Scientist: The target is a bacterial MIP18 family-like domain-containing protein: MHEDPIDRAAAALEPDAEEEARKRRLEEVGRLGEKIIEQLRSVYDPEIPVNIYELGLVYKIDVEDDNTVVIDMTLTSPHCPVAESLPEEVAAKVRAIEGVKDCRVNIVWDPPWHPSMMTEEAQLELGLIY

The starting antibody Fv, numbered sequentially along its heavy (HC) and light (LC) chains, is: VH: QVQLQESGPGLVKPSETLSLTCTVSGFSDSYYSWHWVRQAPGKGLEWLGVIDFEGDTNYNTPFTSRLTISVDTSKNQFSLKLSSVTAADTAVYYCARRDIRGNYHWGQGTLVTVSS VL: EIVLTQSPDFQSVTPKEKVTITCRASQSVRRLLHWYQQKPDQSPKLLIKHANMLQSGIPSRFSGSGSGTDFTLTINSLEAEDAATYYCQQGTWLSSTFGQGTKLEIK

Backbone model:
Amino acid sequence: MHEDPIDRAAAALEPDAEEEARKRRLEEVGRLGEKIIEQLRSVYDPEIPVNIYELGLVYKIDVEDDNTVVIDMTLTSPHCPVAESLPEEVAAKVRAIEGVKDCRVNIVWDPPWHPSMMTEEAQLELGLIY
Amino acid sequence: QVQLQESGPGLVKPSETLSLTCTVSGFSDSYYSWHWVRQAPGKGLEWLGVIDFEGDTNYNTPFTSRLTISVDTSKNQFSLKLSSVTAADTAVYYCARRDIRGNYHWGQGTLVTVSS
Amino acid sequence: EIVLTQSPDFQSVTPKEKVTITCRASQSVRRLLHWYQQKPDQSPKLLIKHANMLQSGIPSRFSGSGSGTDFTLTINSLEAEDAATYYCQQGTWLSSTFGQGTKLEIK
Repeated sequence: MHEDPIDRAAAALEPDAEEEARKRRLEEVGRLGEKIIEQLRSVYDPEIPVNIYELGLVYKIDVEDDNTVVIDMTLTSPHCPVAESLPEEVAAKVRAIEGVKDCRVNIVWDPPWHPSMMTEEAQLELGLIY
Repeated sequence: QVQLQESGPGLVKPSETLSLTCTVSGFSDSYYSWHWVRQAPGKGLEWLGVIDFEGDTNYNTPFTSRLTISVDTSKNQFSLKLSSVTAADTAVYYCARRDIRGNYHWGQGTLVTVSS
Repeated sequence: EIVLTQSPDFQSVTPKEKVTITCRASQSVRRLLHWYQQKPDQSPKLLIKHANMLQSGIPSRFSGSGSGTDFTLTINSLEAEDAATYYCQQGTWLSSTFGQGTKLEIK
């Protein structure tokens, strides 16, 4: 089951004001999410002309209550030569978004990355389908 | 660093089967296709065929009746058999490995001479 | 079957000149077009992958361009060591073809 990062909102306000604050928060998180994905699509694997979002390397995007963004992403191999530089590029680009307080990028290995996680367009660009 | 090495007899008699093995060393992921390419003396590169990690093959049309490519993943090896050879099959034979990104790694090549 | 046609087949070139080699595909190969250099008794050496990605250790005088069906390899100031045969290659997971080759010689 895929969980939309904007589904979660809680406010410690009066019942009616709390609902309005939650609604505004959901809208804000939605706008941030769109900008975050736009930045992720601007980050490329240094070996191929396909961005990391279309490669399926981004597993999770969380926007915390203070607008700190936490990204779980993986690499195509544990021995990837960009293991240190790619997460920092992602973090820097996301931090540059207006309204983002900070960004942390976690490299995760579960589930292991698989070529089927790529978009169909990415698979076509790499000659895996044709 | 990935390294590929072709091995097999350098001399094969006409009408017999040419048999080569490519051994892969170094770091290896699971998602590869394995290609054979040859180059006759003074000629260009000629793609022969491929097998992938799931056993799917594709052979260049002139070779479909004579070519068999196989893989032994437990030994990191893949093999070429070309039956009914003639002098026209004299060439340097290269193995190559393609990853999912489209990168190819080539072996050093091995000369096979078809002569009685 | 995808046919790759290179031009020219042969070129004799003065050092320091700019050299342009073209490769035309019979149908679109997107950006899956690679350029190799081959010297006598050597395996092909990858110069450029995915049309324009210069490989580590390859001099910056080499560059590539194109997408779809028309591709170009450029050597911006030819050196004597660049005398070789150059091949373009297209390849999917289960298929590959090569151009016929372009031989460069030094005048």

Colleague: Every structure and shift in binding described here is predicted, not measured.

Scientist: What does LC p.Thr92Tyr do?

Colleague: Predicted binding is stronger, making this the baseline. Both side chains rest against target Gly127 and Tyr130 from CDR-L3, but the ring may cover that loop better. Hydrogen bonds also appear from HC Asp29 to target Ser77 and from HC Asn103 to target Glu47.

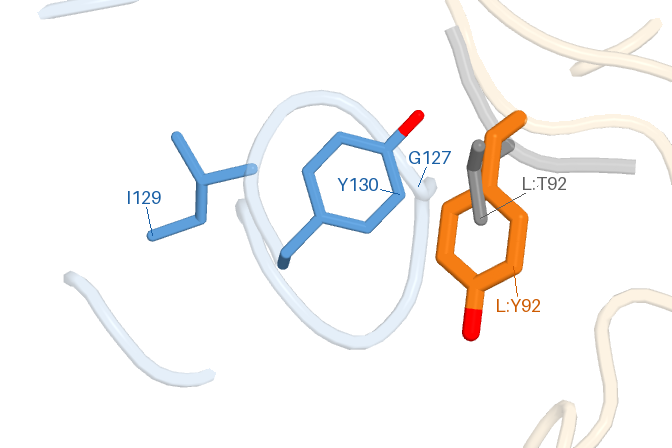
LC p.Thr92Tyr beside target Gly127 and Tyr130, with the old side chain gray, the new one orange and target residues blue. Only one of the repeated predictions is pictured each time, with dashes for its possible hydrogen bonds; a bond that most other predictions lack is treated as absent in the text.

Scientist: And HC p.Phe53Glu, in CDR-H2?

Colleague: Predicted binding is essentially unchanged, so the baseline stays. Phenylalanine only grazes target His114, and glutamate finds no lasting partner, suggesting a peripheral position. HC Tyr31 loses its contacts with target Trp113 at no evident cost.

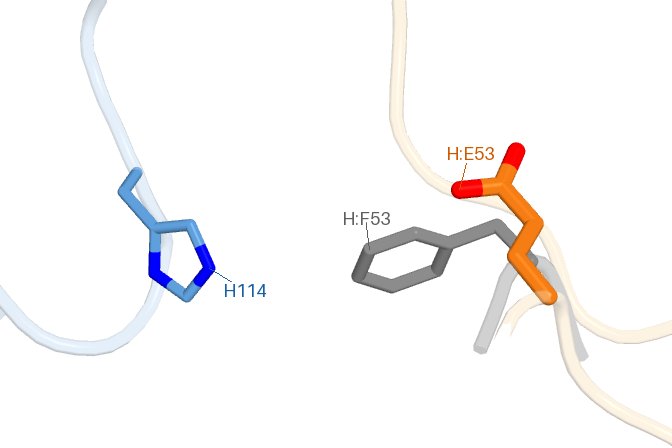
HC p.Phe53Glu beside target His114.

Scientist: What about HC p.Phe27Glu + HC p.Asn103Phe + LC p.Trp93Pro + LC p.Leu94Ile?

Colleague: Predicted binding is far weaker, and the antibody cannot be placed reliably. In the baseline, HC Phe27 touches target His79, HC Asn103 bonds to target Glu47, and LC Trp93 pairs backbone to backbone with target Gly127. Proline could disrupt that pairing, but no single change can be blamed.

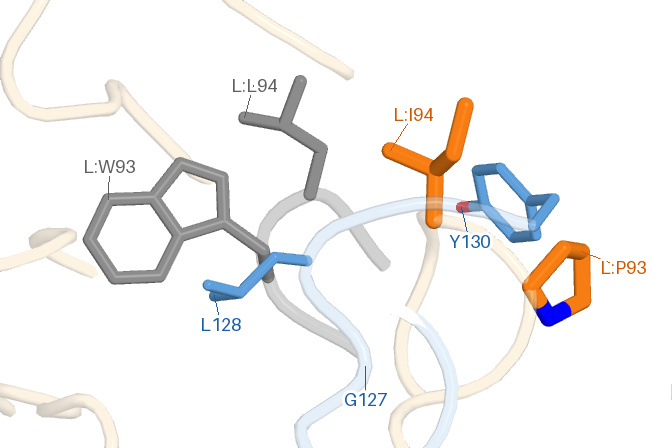
LC p.Trp93Pro + LC p.Leu94Ile overlaid on the baseline pose, with target Gly127, Leu128 and Tyr130.

Scientist: How does HC p.Tyr31Phe + LC p.Gly91Leu fare?

Colleague: It weakens predicted binding. Without its hydroxyl, HC residue 31 loses a hydrogen bond to the backbone of target Trp113, and its packing there, while keeping target His114 and Pro115. LC residue 91 has no stable target contact either way, though leucine might crowd CDR-L3. Either change could be responsible.

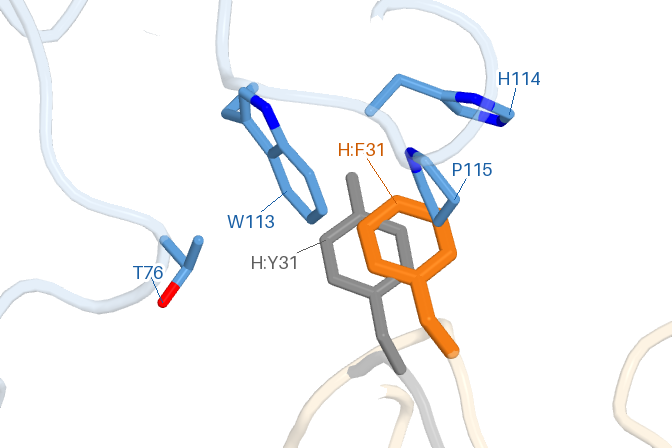
HC p.Tyr31Phe beside target Trp113, His114 and Pro115.

Scientist: And HC p.Asp29Gly + LC p.Arg30Ser + LC p.Leu32Ile + LC p.Ser95Gln?

Colleague: Predicted binding is much weaker, with no dependable model of the complex. Serine cannot replace the salt bridges from LC Arg30 to target Glu121 and Glu125, and glycine removes the HC Asp29 side chain beside target Ser77. Both are plausible costs, though neither is isolated.

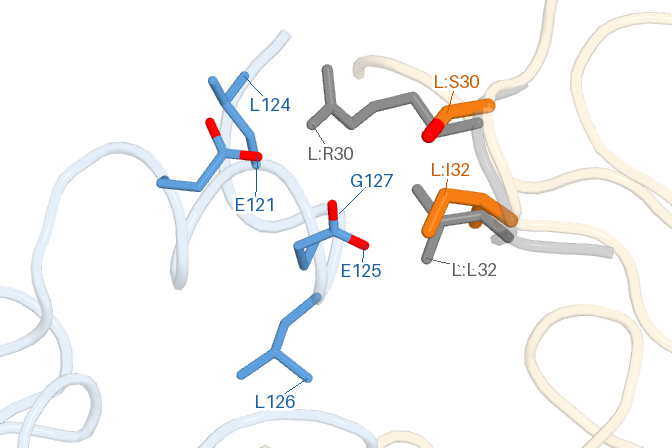
LC p.Arg30Ser + LC p.Leu32Ile overlaid on the baseline pose, with target Glu121, Glu125 and Leu126.

Scientist: What happens with LC p.Ser95Leu alone?

Colleague: Predicted binding falls sharply, and the binding arrangement becomes uncertain. This CDR-L3 serine only brushes target Tyr130, so its contacts don't explain the drop. Perhaps the loop has no room for leucine.

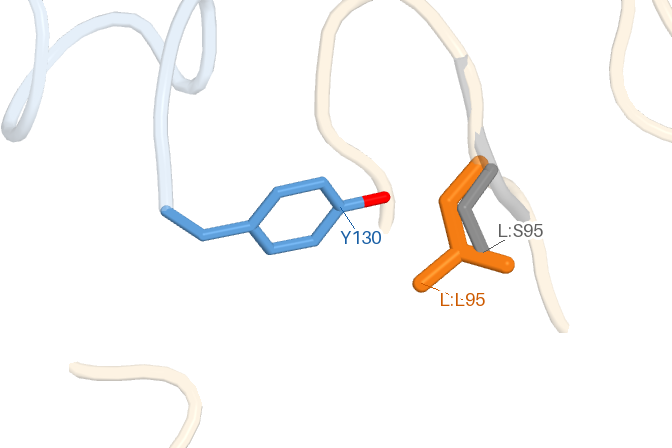
LC p.Ser95Leu overlaid on the baseline pose, with target Tyr130.

Scientist: How about LC p.His50Pro + LC p.Tyr92Leu?

Colleague: That pair gives weaker predicted binding. Leucine still meets target Gly127 and Tyr130, but proline gives up histidine's contact with target Pro49, and neighboring LC Lys49 stops packing against target Glu47. Proline may distort CDR-L2, although losing the tyrosine ring could also matter.

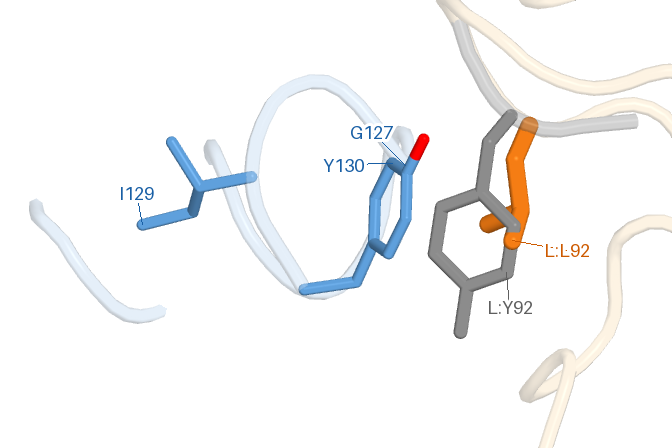
LC p.Tyr92Leu beside target Gly127 and Tyr130.

Scientist: What comes of HC p.Phe27Tyr + HC p.Ser30Glu + HC p.Tyr31Phe + HC p.Trp34Asp, all in CDR-H1?

Colleague: Predicted binding strengthens, and all four enter the baseline. The contacts don't show why. HC residue 27 leaves target His79, and HC residues 30 and 34 have no lasting target contact before or after. HC Phe31 lies against target Trp113, His114 and Pro115 without tyrosine's hydrogen bond, so that bond seems dispensable here.

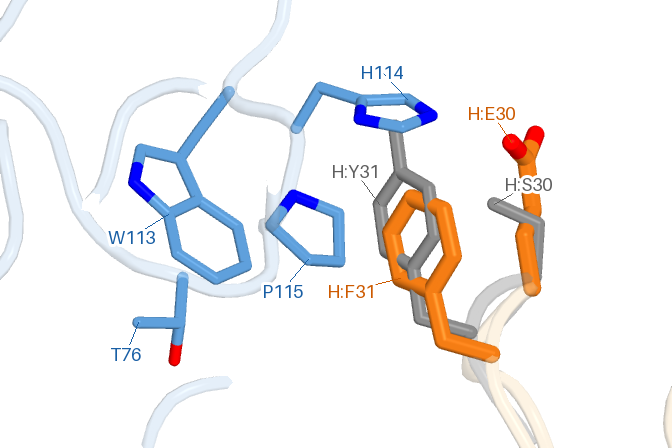
HC p.Ser30Glu + HC p.Tyr31Phe with target Trp113, His114 and Pro115.

Scientist: And the round with HC p.Asp29Asn + HC p.Asn58Gln + HC p.Arg98His + LC p.Arg31Lys?

Colleague: Binding is predicted to be weaker. HC Arg98 in CDR-H3 hydrogen-bonds to the backbone of target Leu126, which the shorter histidine fails to do. The other three positions have little or no target contact, making this the likeliest cause. A new salt bridge from HC Arg101 to target Glu47 doesn't make up the difference.

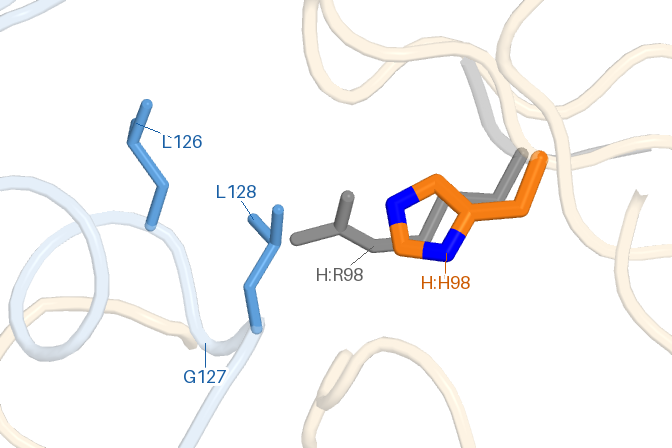
HC p.Arg98His beside target Leu126, Gly127 and Leu128.

Scientist: What follows from HC p.Phe31Leu + LC p.Met53Asn?

Colleague: Far weaker predicted binding. Leucine keeps target Pro115 but loses Trp113 and His114, suggesting that this patch wants a broad ring. Asparagine drops methionine's packing against target Glu47 and Pro49, and LC Lys49 also lets go of that glutamate. Two patches lose contact together.

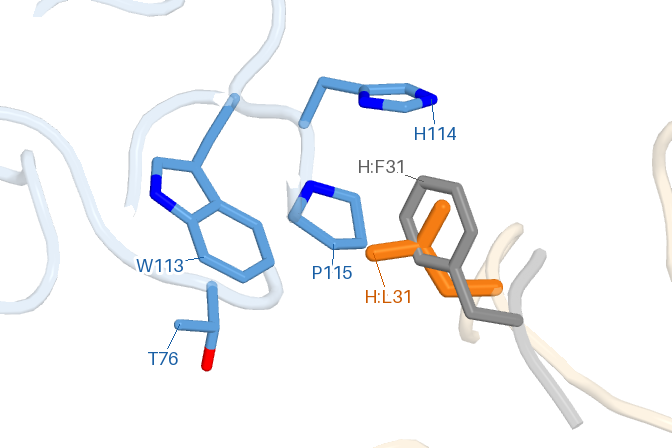
HC p.Phe31Leu beside target Trp113, His114 and Pro115.

Scientist: What about HC p.Asn103Gly + LC p.Leu32Asn?

Colleague: Predicted binding is stronger, and both join the baseline. In CDR-L1, leucine merely rests against the end of a target helix, whereas asparagine hydrogen-bonds to the backbone of target Leu124, Glu125 and Gly127. Helix ends expose unpaired backbone groups, which probably suits an amide.

Glycine gives up the bond from HC Asn103 to target Glu47, but may let CDR-H3 settle differently. HC Arg98 gains a bond to target Gly127, and HC Tyr27 now engages target Ser77 and His79. Neither change can take sole credit.

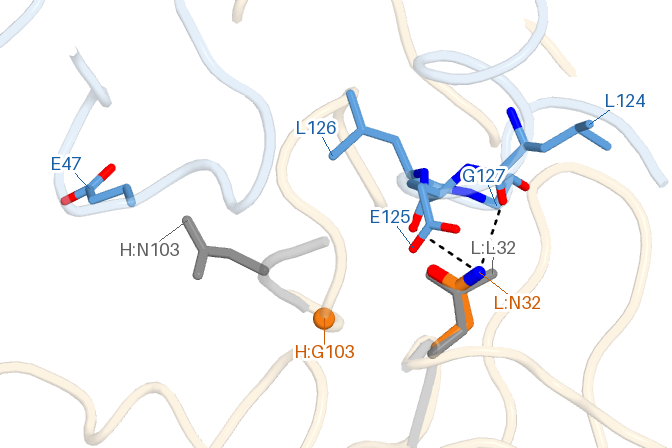
HC p.Asn103Gly + LC p.Leu32Asn with target Glu47, Leu124, Glu125 and Gly127.

Scientist: How does HC p.Phe31Ile + LC p.Lys49Thr + LC p.Met53Phe + LC p.Tyr92Thr compare?

Colleague: Predicted binding is much weaker. HC Ile31 misses target Trp113, and LC Thr92 misses target Gly127. LC Phe53 trades target Ile48 and Pro49 for Pro46, while framework LC residue 49 loses only a faint contact. The two lost rings echo earlier rounds, but the causes remain entangled.

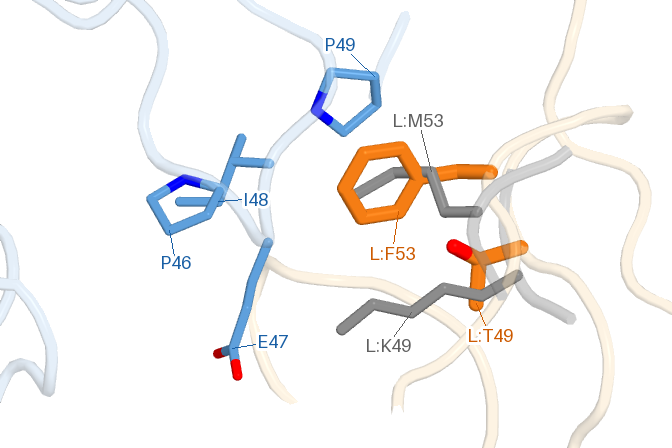
LC p.Lys49Thr + LC p.Met53Phe beside target Pro46 through Pro49.

Scientist: And HC p.Arg101Glu + LC p.Arg31Glu + LC p.Met53Asp + LC p.Ser95Gly?

Colleague: Predicted binding weakens greatly, leaving no trustworthy placement. In the baseline, HC Arg101 forms a salt bridge with target Glu47 and a hydrogen bond with target Thr76. Three new acidic groups would sit near target Glu47 or Glu125, so repulsion is plausible. Glycine also removes the serine that bonds to target Tyr130.

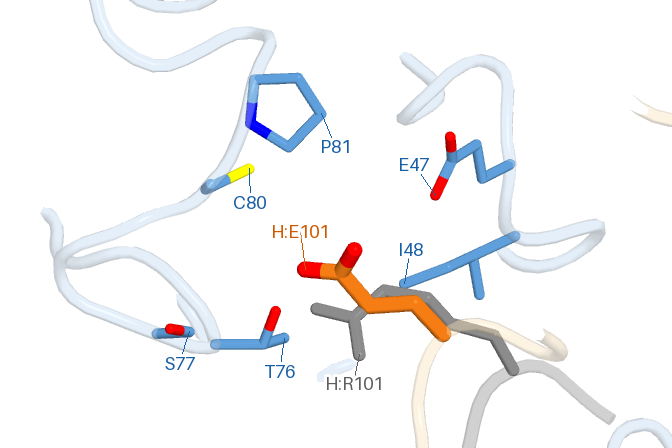
HC p.Arg101Glu overlaid on the baseline pose, with target Glu47, Ile48 and Thr76.

Scientist: What does HC p.Arg98Pro do by itself?

Colleague: It makes predicted binding far weaker. The hydrogen bonds to the backbone of target Leu126 and Gly127 vanish, and HC Tyr27 and LC Asn32 lose contacts too. Proline cannot donate hydrogen bonds and may also reshape CDR-H3. As with histidine, arginine's reach seems to be missed.

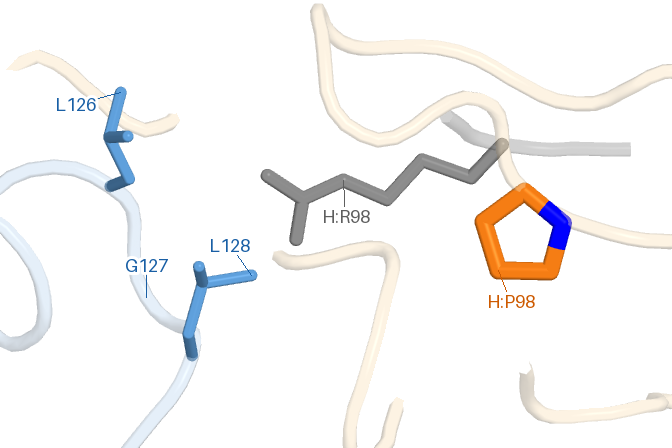
HC p.Arg98Pro beside target Leu126, Gly127 and Leu128.

Scientist: How about LC p.Asn32Tyr + LC p.Ser95Leu?

Colleague: Much weaker binding is predicted, with no reliable complex. Tyrosine may be too bulky for asparagine's place against the target backbone, and leucine lacks serine's hydroxyl for target Tyr130. Since that leucine is damaging alone in an earlier round, tyrosine's share is unknown.

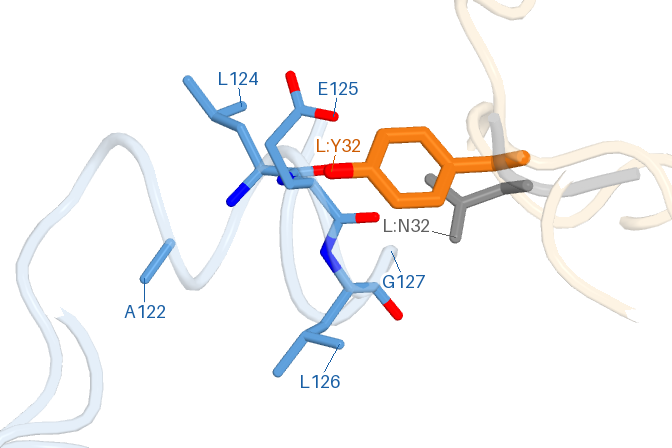
LC p.Asn32Tyr overlaid on the baseline pose, with target Leu124, Glu125 and Gly127.

Scientist: And HC p.Ile100His + LC p.Asn32Leu?

Colleague: Predicted binding drops steeply. Restoring leucine swaps asparagine's hydrogen bonds for simple packing against target Leu126 and Gly127. In CDR-H3, histidine keeps target Trp113 but loses Thr76. HC Arg98 and LC Ser95 also lose hydrogen bonding. This fits a preference for LC Asn32 without isolating it.

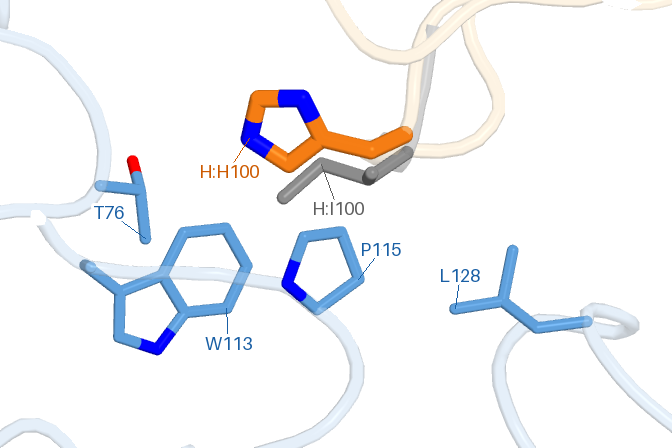
HC p.Ile100His beside target Thr76 and Trp113.

Scientist: What about HC p.Ile100Thr?

Colleague: Predicted binding is weaker. Isoleucine sits against target Thr76 and Trp113, whereas threonine meets target Pro115 and Leu128, and LC Asn32 loses its bond to target Glu125. The smaller, more polar side chain probably fills this largely hydrophobic patch less well.

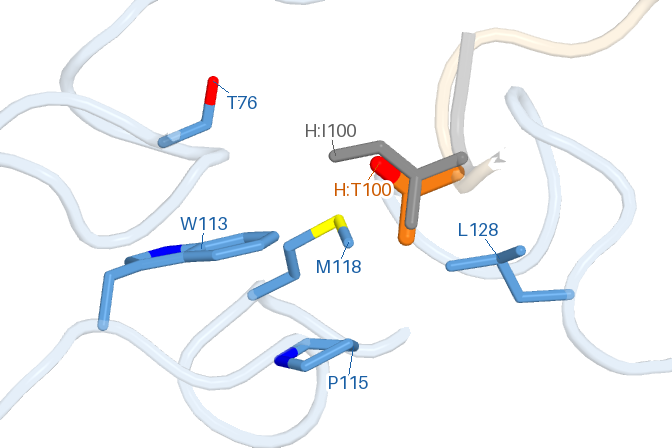
HC p.Ile100Thr with target Thr76, Trp113, Pro115 and Leu128.

Scientist: Which design comes out best overall?

Colleague: The baseline carrying HC p.Phe27Tyr + HC p.Ser30Glu + HC p.Tyr31Phe + HC p.Trp34Asp + HC p.Asn103Gly + LC p.Leu32Asn + LC p.Thr92Tyr. Its predicted binding is far stronger than the starting antibody's, with moderate confidence in the interface. Its sequence is: VH: QVQLQESGPGLVKPSETLSLTCTVSGYSDEFYSDHWVRQAPGKGLEWLGVIDFEGDTNYNTPFTSRLTISVDTSKNQFSLKLSSVTAADTAVYYCARRDIRGGYHWGQGTLVTVSS VL: EIVLTQSPDFQSVTPKEKVTITCRASQSVRRNLHWYQQKPDQSPKLLIKHANMLQSGIPSRFSGSGSGTDFTLTINSLEAEDAATYYCQQGYWLSSTFGQGTKLEIK

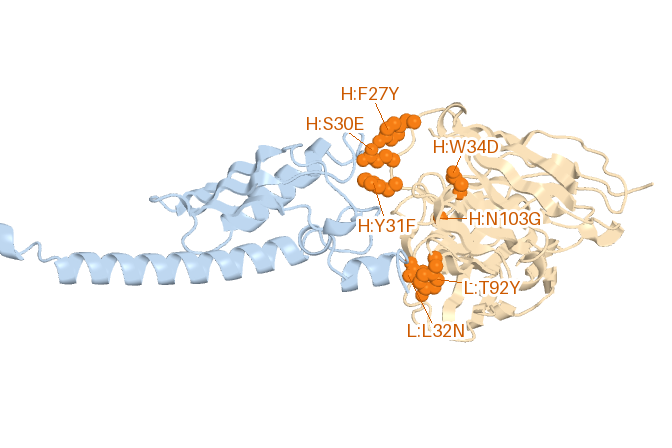
The final complex, with the target pale blue, the binder pale orange and side chains that differ from the start as orange spheres.

Scientist: So what does this target want from a binder?

Colleague: The predictions favor hydrogen bonds to the target backbone from Leu124 to Gly127, supplied by the long HC Arg98, the compact amide of LC Asn32 and the backbone of LC Trp93. They favor positive charge opposite its glutamates, with LC Arg30 facing target Glu121 and Glu125, and HC Arg101 facing target Glu47.

For packing, they favor an aromatic ring at HC position 31 against target Trp113 through Pro115, and another at LC position 92 against target Gly127 and Tyr130. Hydrophobic HC Ile100 appears to suit target Trp113, while LC His50 and LC Met53 cover the loop around target Pro49.

They disfavor proline in the contacting loops, acids near the target's glutamates, polar replacements for HC Ile100, and leucine in place of the small LC Ser95. The preferences at HC positions 98 and 100 and LC positions 92 and 95 have support from single changes; the others rest on grouped changes and are less certain.